# Substitutions in a minibinder against a Paenibacillus polymer-forming cytoskeletal protein

The target was a polymer-forming cytoskeletal protein from Paenibacillus.

Target sequence: MVEETVRHLLISGIGALKGGIFQEAKIEGVGDVDGDVVCTNFKLDGKVKVDGSVSAQKVEMNGVAFITGSLRSDSMSVQGKLEVKGDLIGEDLQLNAKLIVKGRCETESLRANGSLRMGMLNAGSVHIELNGTSHIAEIGGGHIHIQKQSAVSLNKWLKAPEIPPVSKLTAQMIEGDDIYLEYTTAAVVRGTNIIIGPGCKIGLVEYKAKFDQDKKAKVERAERI

Starting binder sequence: MDDEEVVRFDGFNDSNVDDLLKKLLEFLEDFLEAIKTSPLTIPAVKKMLKVQKRIFKMIKERAKKEGGDDPELTKKIEKALEELEEIIKKMQ

Backbone model:
């Protein structure tokens, strides 16, 4: 009978451990991990700083994560804040979070509620509900849907601030097949079917089949291509 | 037979009590900011409160043996935990 040694990483409290290869890596508290982590399941309930890259099949983060390398996962759920200094690579990314990616984000599906900051997002499907200010210089995808988060959801989670947060996304280029945008400022939007919703300010729309815009949207030029 | 190896850290590193309080306070402040900018789920926020309270209790128990419990850091942590409790009440 062939036996396999199953390794697990467990931090409970405030501590530091080396990276490595694990079945499960679990942090409950405040962890510092020195080196790359390769695992099947990565779970955070707390705060972690990984000085390295993380590769997992499943990532679940509740809290605050800082990863100095890249983060790769087939399935990822984030509740809180995630900063990745390298690339973020996935298949199914679901975020209720502030997300900062210094590299590029590449995934098959992204569903995000919150604020995003990155240079490049490539995904087959993009669904973003904006809360606060987002900046994504280049967005490429198949289906791109960017909307303002509903006021009811915001009121449920937030104290009544003196000035409500502005929900806005800025980009240079947004390119896809089917595109719906709200509260987005972009230089160029290019696609097959494009709907520019309320709160948008677009320099150039280039569309292959259909283009429609809300009366409150501002589009400087639109050209069929 | 399964053969398991656990690389485990339970408790705290060799940091003194004030350094542990600072780390917990940074965690609390980062998480409170995240709540204000993102629609976190009630279970996620409750889990974070439980984790933070458990860590705070552990630090206070260590402080009884070692001293070095900065009253200003402790007060800031208590205030932040109260803020989290109020947020959870409003979420429900």
């Amino acid at each position: 009978m062939v036996e396999e040694t199953v390794r697990h990483l467990l931090i409970s409290g405030i501590g530091a451990l080396k990276g490595g290869i694990f079945q499960e890596a679990k942090i409950e508290g405040v962890g510092d991990v020195d080196g790359d982590v390769v695992c099947t399941n990565f779970k955070l309930d707390g705060k972690v700083k990984v000085d390295g890259s993380v590769s997992a099949q499943k990532v679940e983060m509740n809290g605050v994560a800082f990863i100095t390398g890249s983060l790769r996962s087939d399935s990822m759920s984030v509740q809180g804040k995630l900063e990745v200094k390298g690339d973020l690579i996935g298949e199914d990314l679901q975020l209720n979070a502030k997300l900062i990616v210094k590299g590029r984000c590449e995934t098959e599906s992204l569903r995000a509620n919150g604020s995003l900051r990155m240079g490049m997002l490539n995904a087959g499907s993009v669904h973003i509900e904006l809360n606060g200010t987002s900046h994504i210089a280049e967005i490429g995808g198949g289906h791109i849907h960017i909307q303002k988060q509903s006021a009811v959801s915001l009121n449920k989670w937030l104290k009544a601030p003196e000035i409500p947060p502005v929900s806005k996304l800025t980009a240079q280029m947004i390119e896809g097949d089917d595109i719906y945008l709200e509260y987005t400022t972009a230089a160029v939007v290019r696609g097959t079917n494009i709907i520019i919703g309320p709160g948008c300010k677009i320099g150039l729309v280039e569309y292959k089949a259909k283009f429609d815009q809300d009366k409150k949207a501002k589009v400087e030029r639109a050209e069929r291509i | 037979m399964d053969d398991e190896e656990v690389v485990r850290f339970d408790g705290f590193n060799d940091s003194n009590v004030d350094d542990l309080l600072k780390k917990l306070l940074e965690f609390l402040e980062d998480f409170l900011e995240a709540i204000k900018t993102s629609p976190l789920t009630i279970p996620a926020v409750k889990k974070m409160l439980k984790v933070q309270k458990r860590i705070f209790k552990m630090i206070k128990e260590r402080a009884k043996k070692e001293g070095g419990d900065d009253p200003e850091l402790t007060k800031k942590i208590e205030k932040a935990l109260e803020e989290l409790e109020e947020i959870i009440k409003k979420m429900q």

All structures and effects on binding described here were computational predictions, and none was measured.

Trial 1. Met48Leu, in the binder's second helix, was neutral in the calculation. Methionine had rested against target Asp45, Gly46 and Asn62, whereas leucine kept Asp45 and Asn62 and exchanged Gly46 for Gly63. Elsewhere, some contacts formed and others broke. The site appeared to accept either of these similarly sized nonpolar side chains, and Met48 was retained.

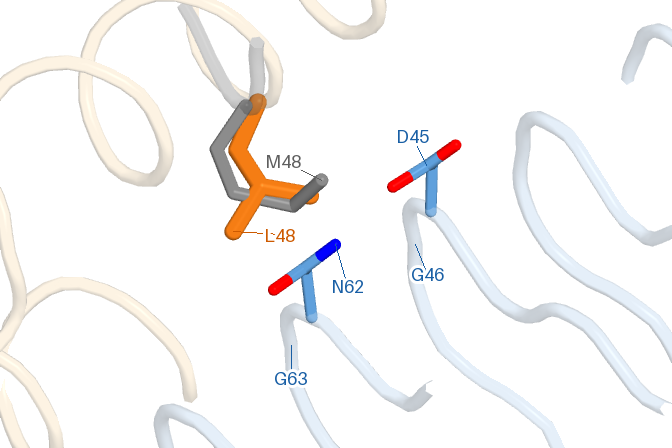
Binder Met48Leu, with the old side chain in gray, the new one in orange, and target Asp45, Gly46, Asn62 and Gly63 in blue. Here and below, any dashes link polar atoms that lie close in one sampled model; a bond that most other predictions lack is treated as absent in the text.

Trial 2. The calculation neither favored nor disfavored Ser38Val, in the loop after the binder's first helix. Serine had hydrogen-bonded to the backbone of target Ala97 and Lys98. Valine, which has no hydroxyl, gave up those bonds and lay against target Asn96 and Ala97. The added packing may have offset the polar loss, and the substitution was not kept.

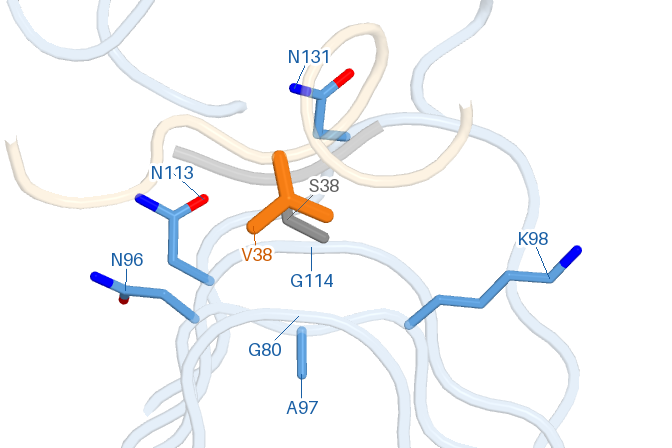
Binder Ser38Val with target residues including Asn96, Ala97 and Lys98.

Trial 3. Ala34Trp, in the binder's first helix, was disfavored by the calculation and discarded. Alanine had sat against target Gly80. Tryptophan also reached target Gln79 and hydrogen-bonded to the Gly80 backbone, but nearby binder Phe31 lost target Gly63, and binder Ser38 lost its bond to the backbone of target Ala97. The bulky ring probably disturbed a close fit that a methyl group allowed.

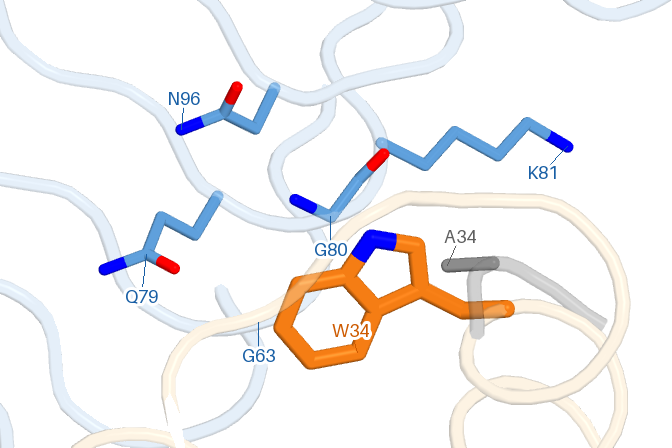
Binder Ala34Trp with target residues including Gln79, Gly80 and Lys81.

Trial 4. Glu4Ser, in the binder's strand, made no appreciable difference to the calculation and was not adopted. Both side chains only grazed target Val6 and His8, which suggested that neither the length nor the charge of glutamate contributed much here.

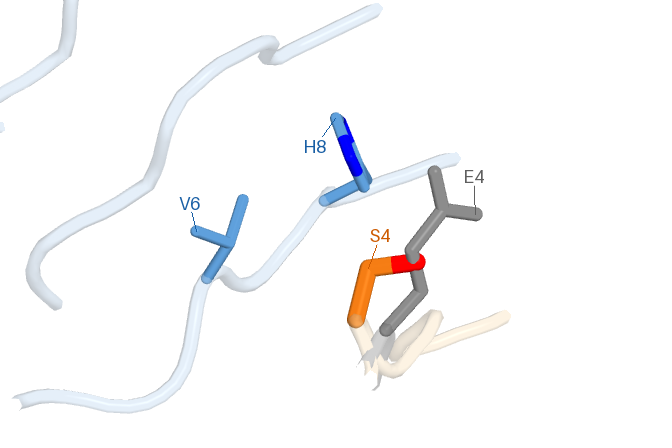
Binder Glu4Ser with target Val6 and His8.

Trial 5. The calculation was indifferent to Ile42Met, in the binder's second helix. Neither residue made a persistent contact with the target, so replacing a branched nonpolar side chain with a more flexible one had little direct bearing on the interface. Ile42 stayed.

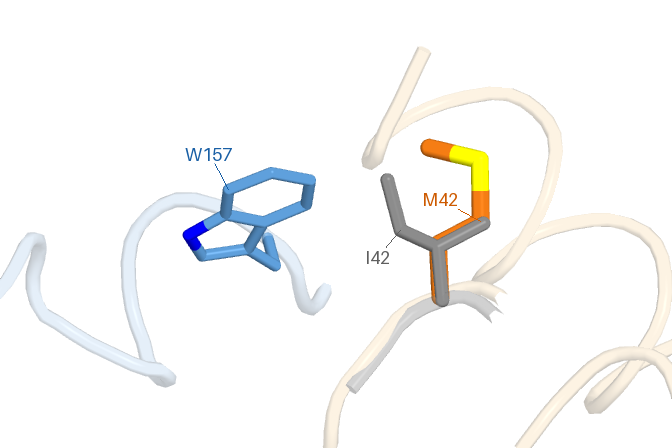
Binder Ile42Met with target Trp157.

Trial 6. Binder Met48Arg was strongly disfavored by the calculation and rejected. Arginine touched target Asn62 and Gly63 but lost methionine's contacts with Asp45 and Gly46, and it formed no salt bridge with Asp45. Packing shifted elsewhere too, with binder Phe31 and Ala34 parting from target Gly63 and Gly80, respectively. Since leucine had been tolerated, the likely cause was the cost of fitting a long, charged side chain into a closely packed site.

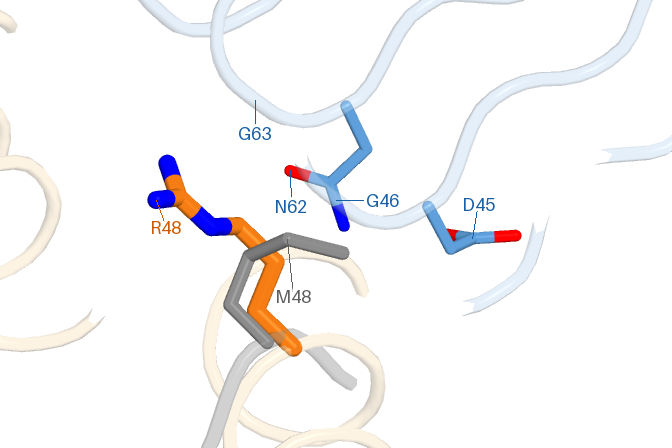
Binder Met48Arg with target Asp45, Gly46, Asn62 and Gly63.

Trial 7. The calculation disfavored Phe27Tyr, in the binder's first helix, and phenylalanine was retained. Both rings lay against target Val30, Gly46 and Lys47, although in the binder's strand Glu5 lost its packing against target Arg7 and Val7 lost target Leu17. The local contacts did not explain the result. One possibility was that the added hydroxyl was shielded from water without gaining a hydrogen-bond partner.

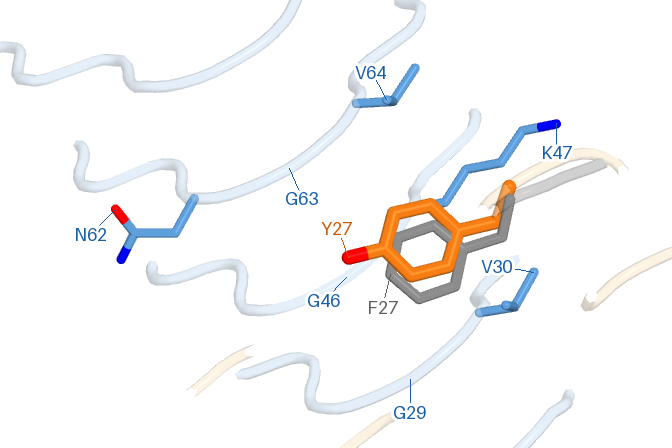
Binder Phe27Tyr with target residues including Val30, Gly46 and Lys47.

Trial 8. Asp3Asn, just before the binder's strand, left the calculated outcome essentially unchanged. Asparagine preserved the main-chain hydrogen bond to target Val6, which requires no particular side chain, and added a contact with target Thr5. Removing the negative charge brought no evident benefit, and Asp3 remained.

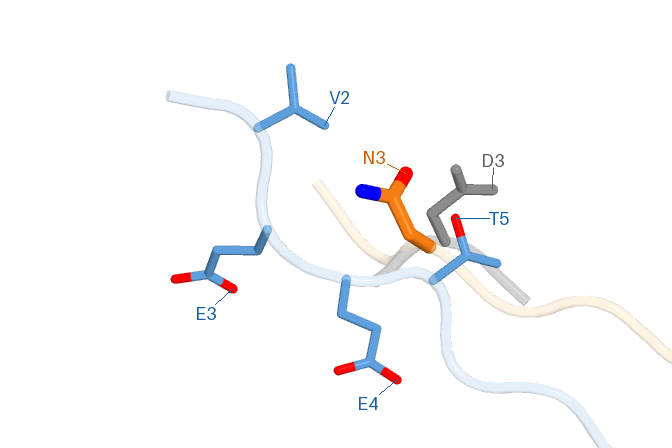
Binder Asp3Asn with target Val2, Glu3, Glu4 and Thr5.

Trial 9. Thr37His, at the end of the binder's first helix, was neither favored nor disfavored. The threonine backbone had hydrogen-bonded to target Asn131, whereas histidine only brushed target Lys98, Gly114, Ser115 and Asn131. That bond was apparently dispensable, or was offset by a new contact between binder Ile35 and target Leu154. The substitution was set aside.

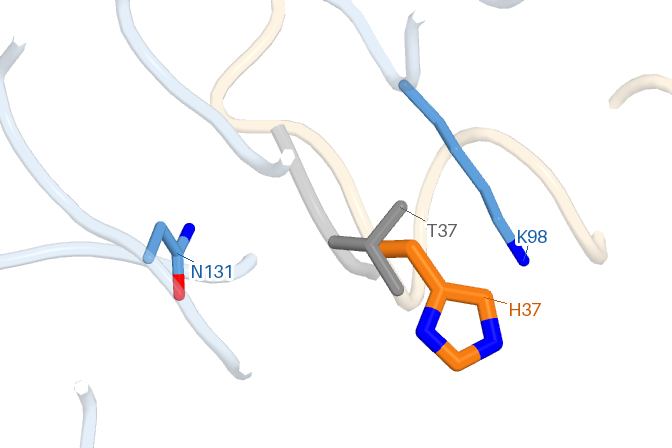
Binder Thr37His with target Lys98 and Asn131.

Trial 10. For Lys36Leu, in the binder's first helix, the calculation showed no preference. Lysine had made only marginal contact with target Leu158, and leucine settled against it. Although two leucines are chemically well matched, the pairing gave no predicted advantage and was not carried forward.

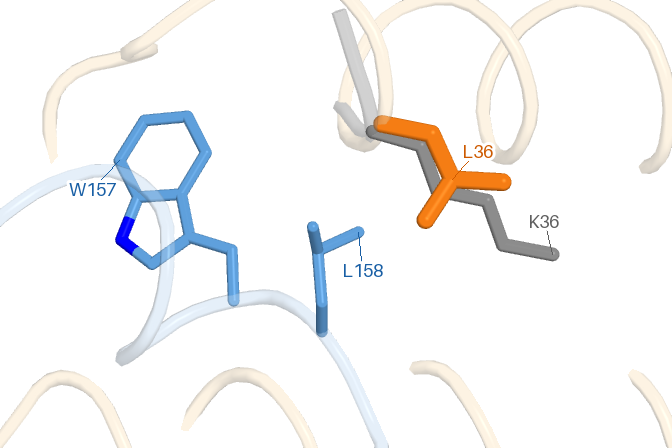
Binder Lys36Leu with target Trp157 and Leu158.

Trial 11. Binder Thr37Glu came out level with the best design so far and was not kept. Glutamate preserved the backbone hydrogen bond to target Asn131 and added packing and a salt bridge with target Lys98. Charged groups must shed some water to pair, and that cost may have cancelled the attraction.

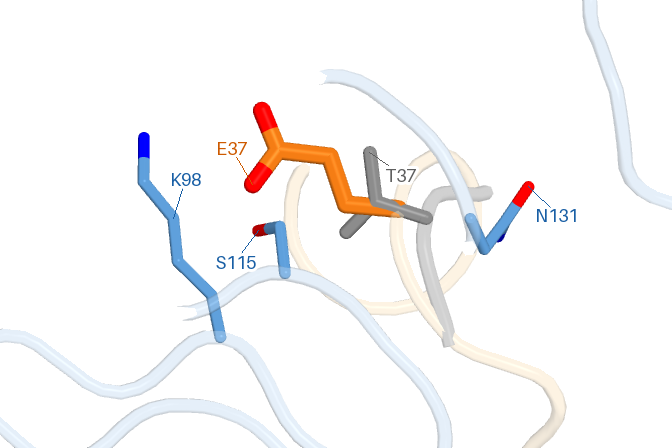
Binder Thr37Glu with target Lys98, Ser115 and Asn131.

Trial 12. The calculation treated binder Asp3Thr as neutral. Threonine maintained the main-chain bond to target Val6 and gained a hydrogen bond to target Thr5. With aspartate, asparagine and threonine faring alike, this position seemed to act mainly through its backbone. The starting sequence remained the best design so far.

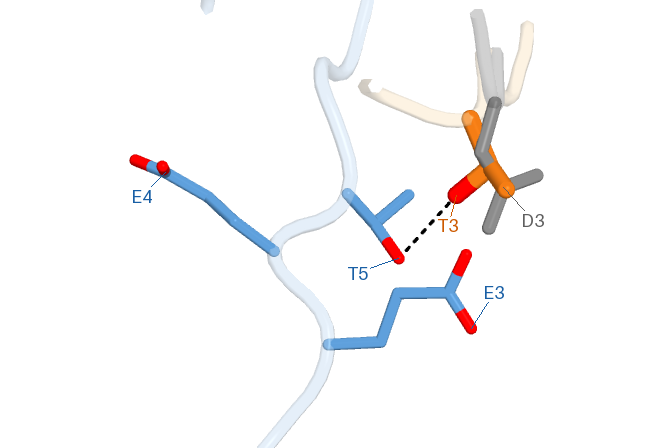
Binder Asp3Thr with target Glu3, Glu4 and Thr5.

Trial 13. Phe9Val, in the binder's strand, was favored by the calculation and became part of the best design so far. Valine kept the main-chain hydrogen bonds to target Leu10 and Ser12 and the packing against Ile11, Gly15 and Leu17, but no longer reached Ile14. Binder Asn13 gained a bond to the backbone of target Ala16, although this had also appeared with Met48Leu and Ala34Trp without a net benefit. Valine is β-branched and suits strands, so it may have supported the pairing of the two backbones while fitting more easily than the ring.

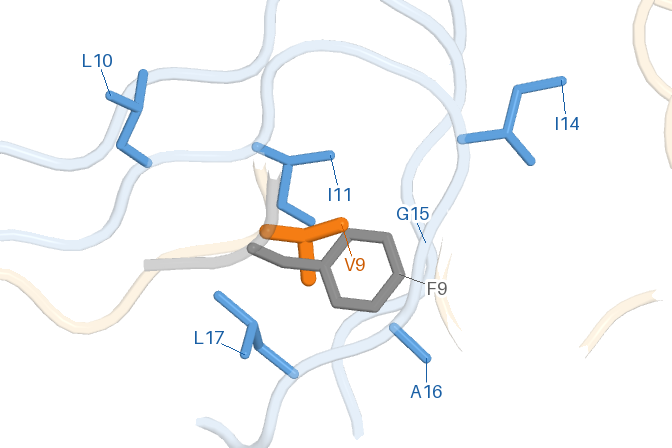
Binder Phe9Val with target residues including Ile11, Ile14, Gly15 and Leu17.

Trial 14. Thr37Glu, now made in the binder carrying Val9, was again neutral in the calculation. Glutamate once more met target Lys98 in a salt bridge, but this time the backbone bond to target Asn131 was lost, as was a contact between binder Lys36 and target Leu158. The ion pair thus brought no net predicted gain in either background, and Thr37 was retained.

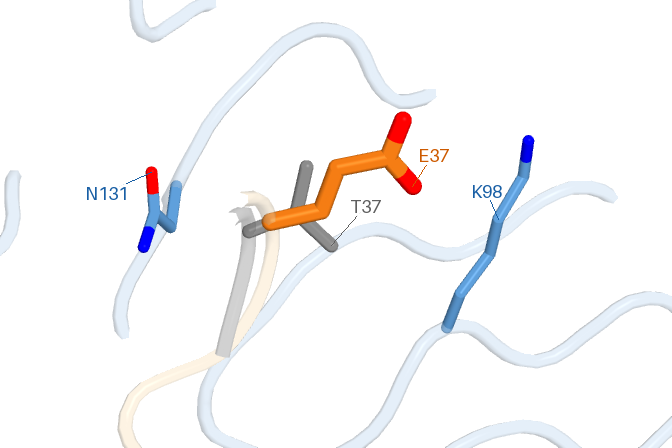
Binder Thr37Glu with target Lys98 and Asn131.

Trial 15. Asp10Lys, in the binder's strand, was neither favored nor disfavored by the calculation. Both residues made only glancing contact with target Ser12, and neither had a charged partner on the target, which probably explained the tolerance of a charge reversal. Binder Val6 and Lys36 lost their packing against target His8 and Leu158, respectively, without evident cost. Asp10 stayed.

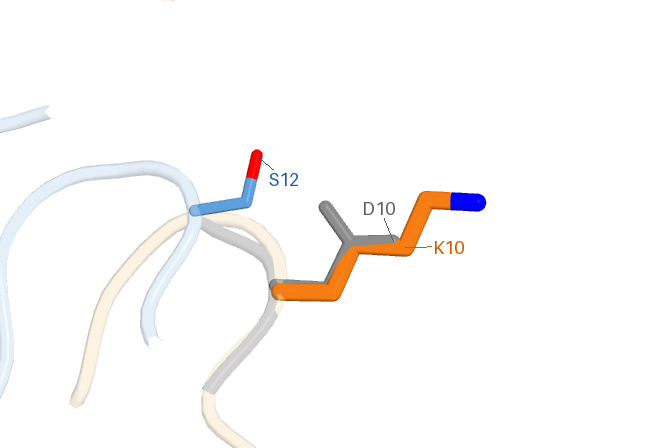
Binder Asp10Lys with target Ser12.

Trial 16. No clear calculated change followed Arg54Lys, in the binder's second helix. In the best design so far, arginine hydrogen-bonded to target Ser12, whereas the shorter lysine only skimmed target Ser12 and Glu28. The bond seemed to matter little, at least with the positive charge preserved. The substitution was not adopted.

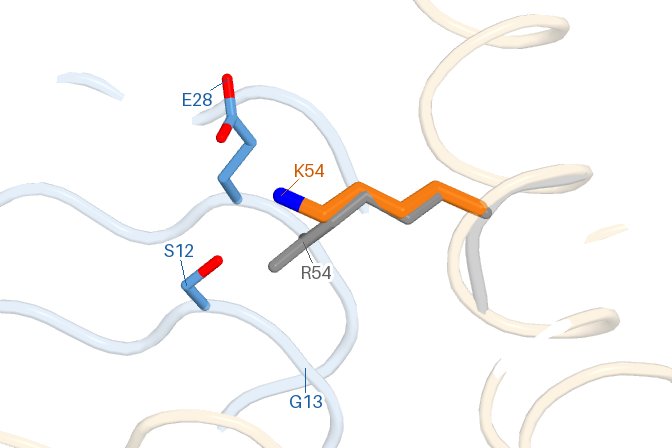
Binder Arg54Lys with target Ser12, Gly13 and Glu28.

Trial 17. The calculation favored Ala44Val, in the binder's second helix, and it was carried forward. Alanine had touched only target Gln79, while valine spanned both Gln79 and Asn62. Its two additional carbons plausibly filled spare room beside these polar side chains, which also offer surface for packing. The gain came despite the loss of the contact between binder Lys36 and target Leu158.

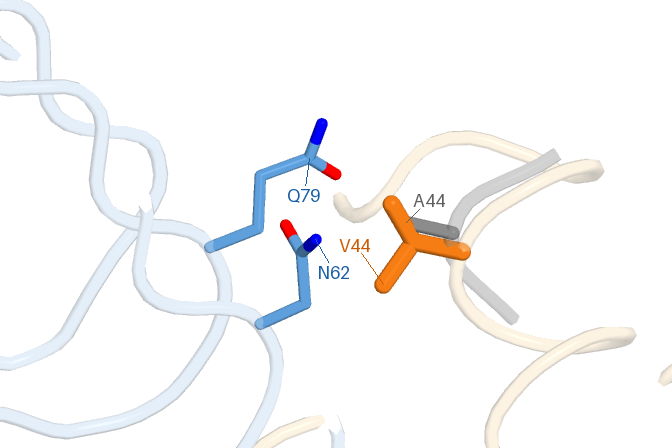
Binder Ala44Val with target Asn62 and Gln79.

The best design overall combined Phe9Val and Ala44Val. The calculation favored it over the starting design, and its interface was predicted with confidence.

Final binder sequence: MDDEEVVRVDGFNDSNVDDLLKKLLEFLEDFLEAIKTSPLTIPVVKKMLKVQKRIFKMIKERAKKEGGDDPELTKKIEKALEELEEIIKKMQ

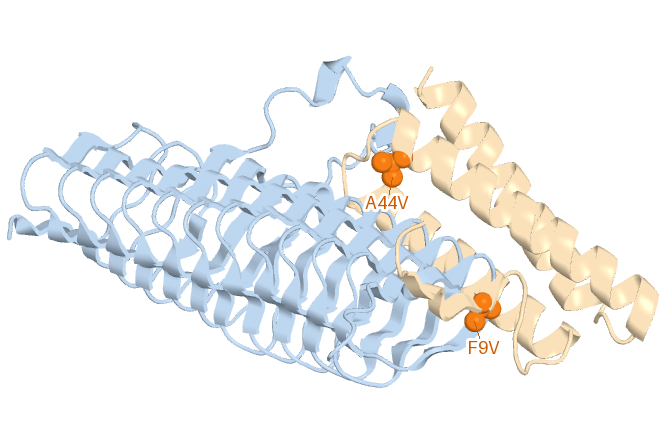
The final complex, with the target in pale blue, the binder in pale orange, and the binder's Val9 and Val44 side chains as orange spheres.

Taken together, the predictions favored a binder whose strand and flanking loops paired with the target backbone, through binder residues 3, 5, 7, 9 and 11 and target Val6, His8, Leu10, Ser12 and Ile14. At binder position 9, compact, β-branched valine was preferred to phenylalanine. On the binder's helices, the predictions favored nonpolar side chains sized to their sites: phenylalanine at 27 against target Val30, Gly46 and Lys47, alanine at 34 against Gly80, valine at 44 against Asn62 and Gln79, and methionine or leucine at 48 against Asp45 and Asn62. The final model also placed binder Leu40 and Thr41 on target Gln79, with salt bridges from binder Lys23, Asp30 and Lys47 to target Asp32, Lys47 and Glu28, respectively, although none of these positions was varied.

The changes to avoid in the binder, according to the predictions, were arginine at 48 above all, then tryptophan's bulk at 34 and tyrosine's hydroxyl at 27. The substitutions tried at binder positions 3, 4, 10, 36, 37, 38, 42 and 54 left predicted binding about the same, even when they added a hydrogen bond or a salt bridge.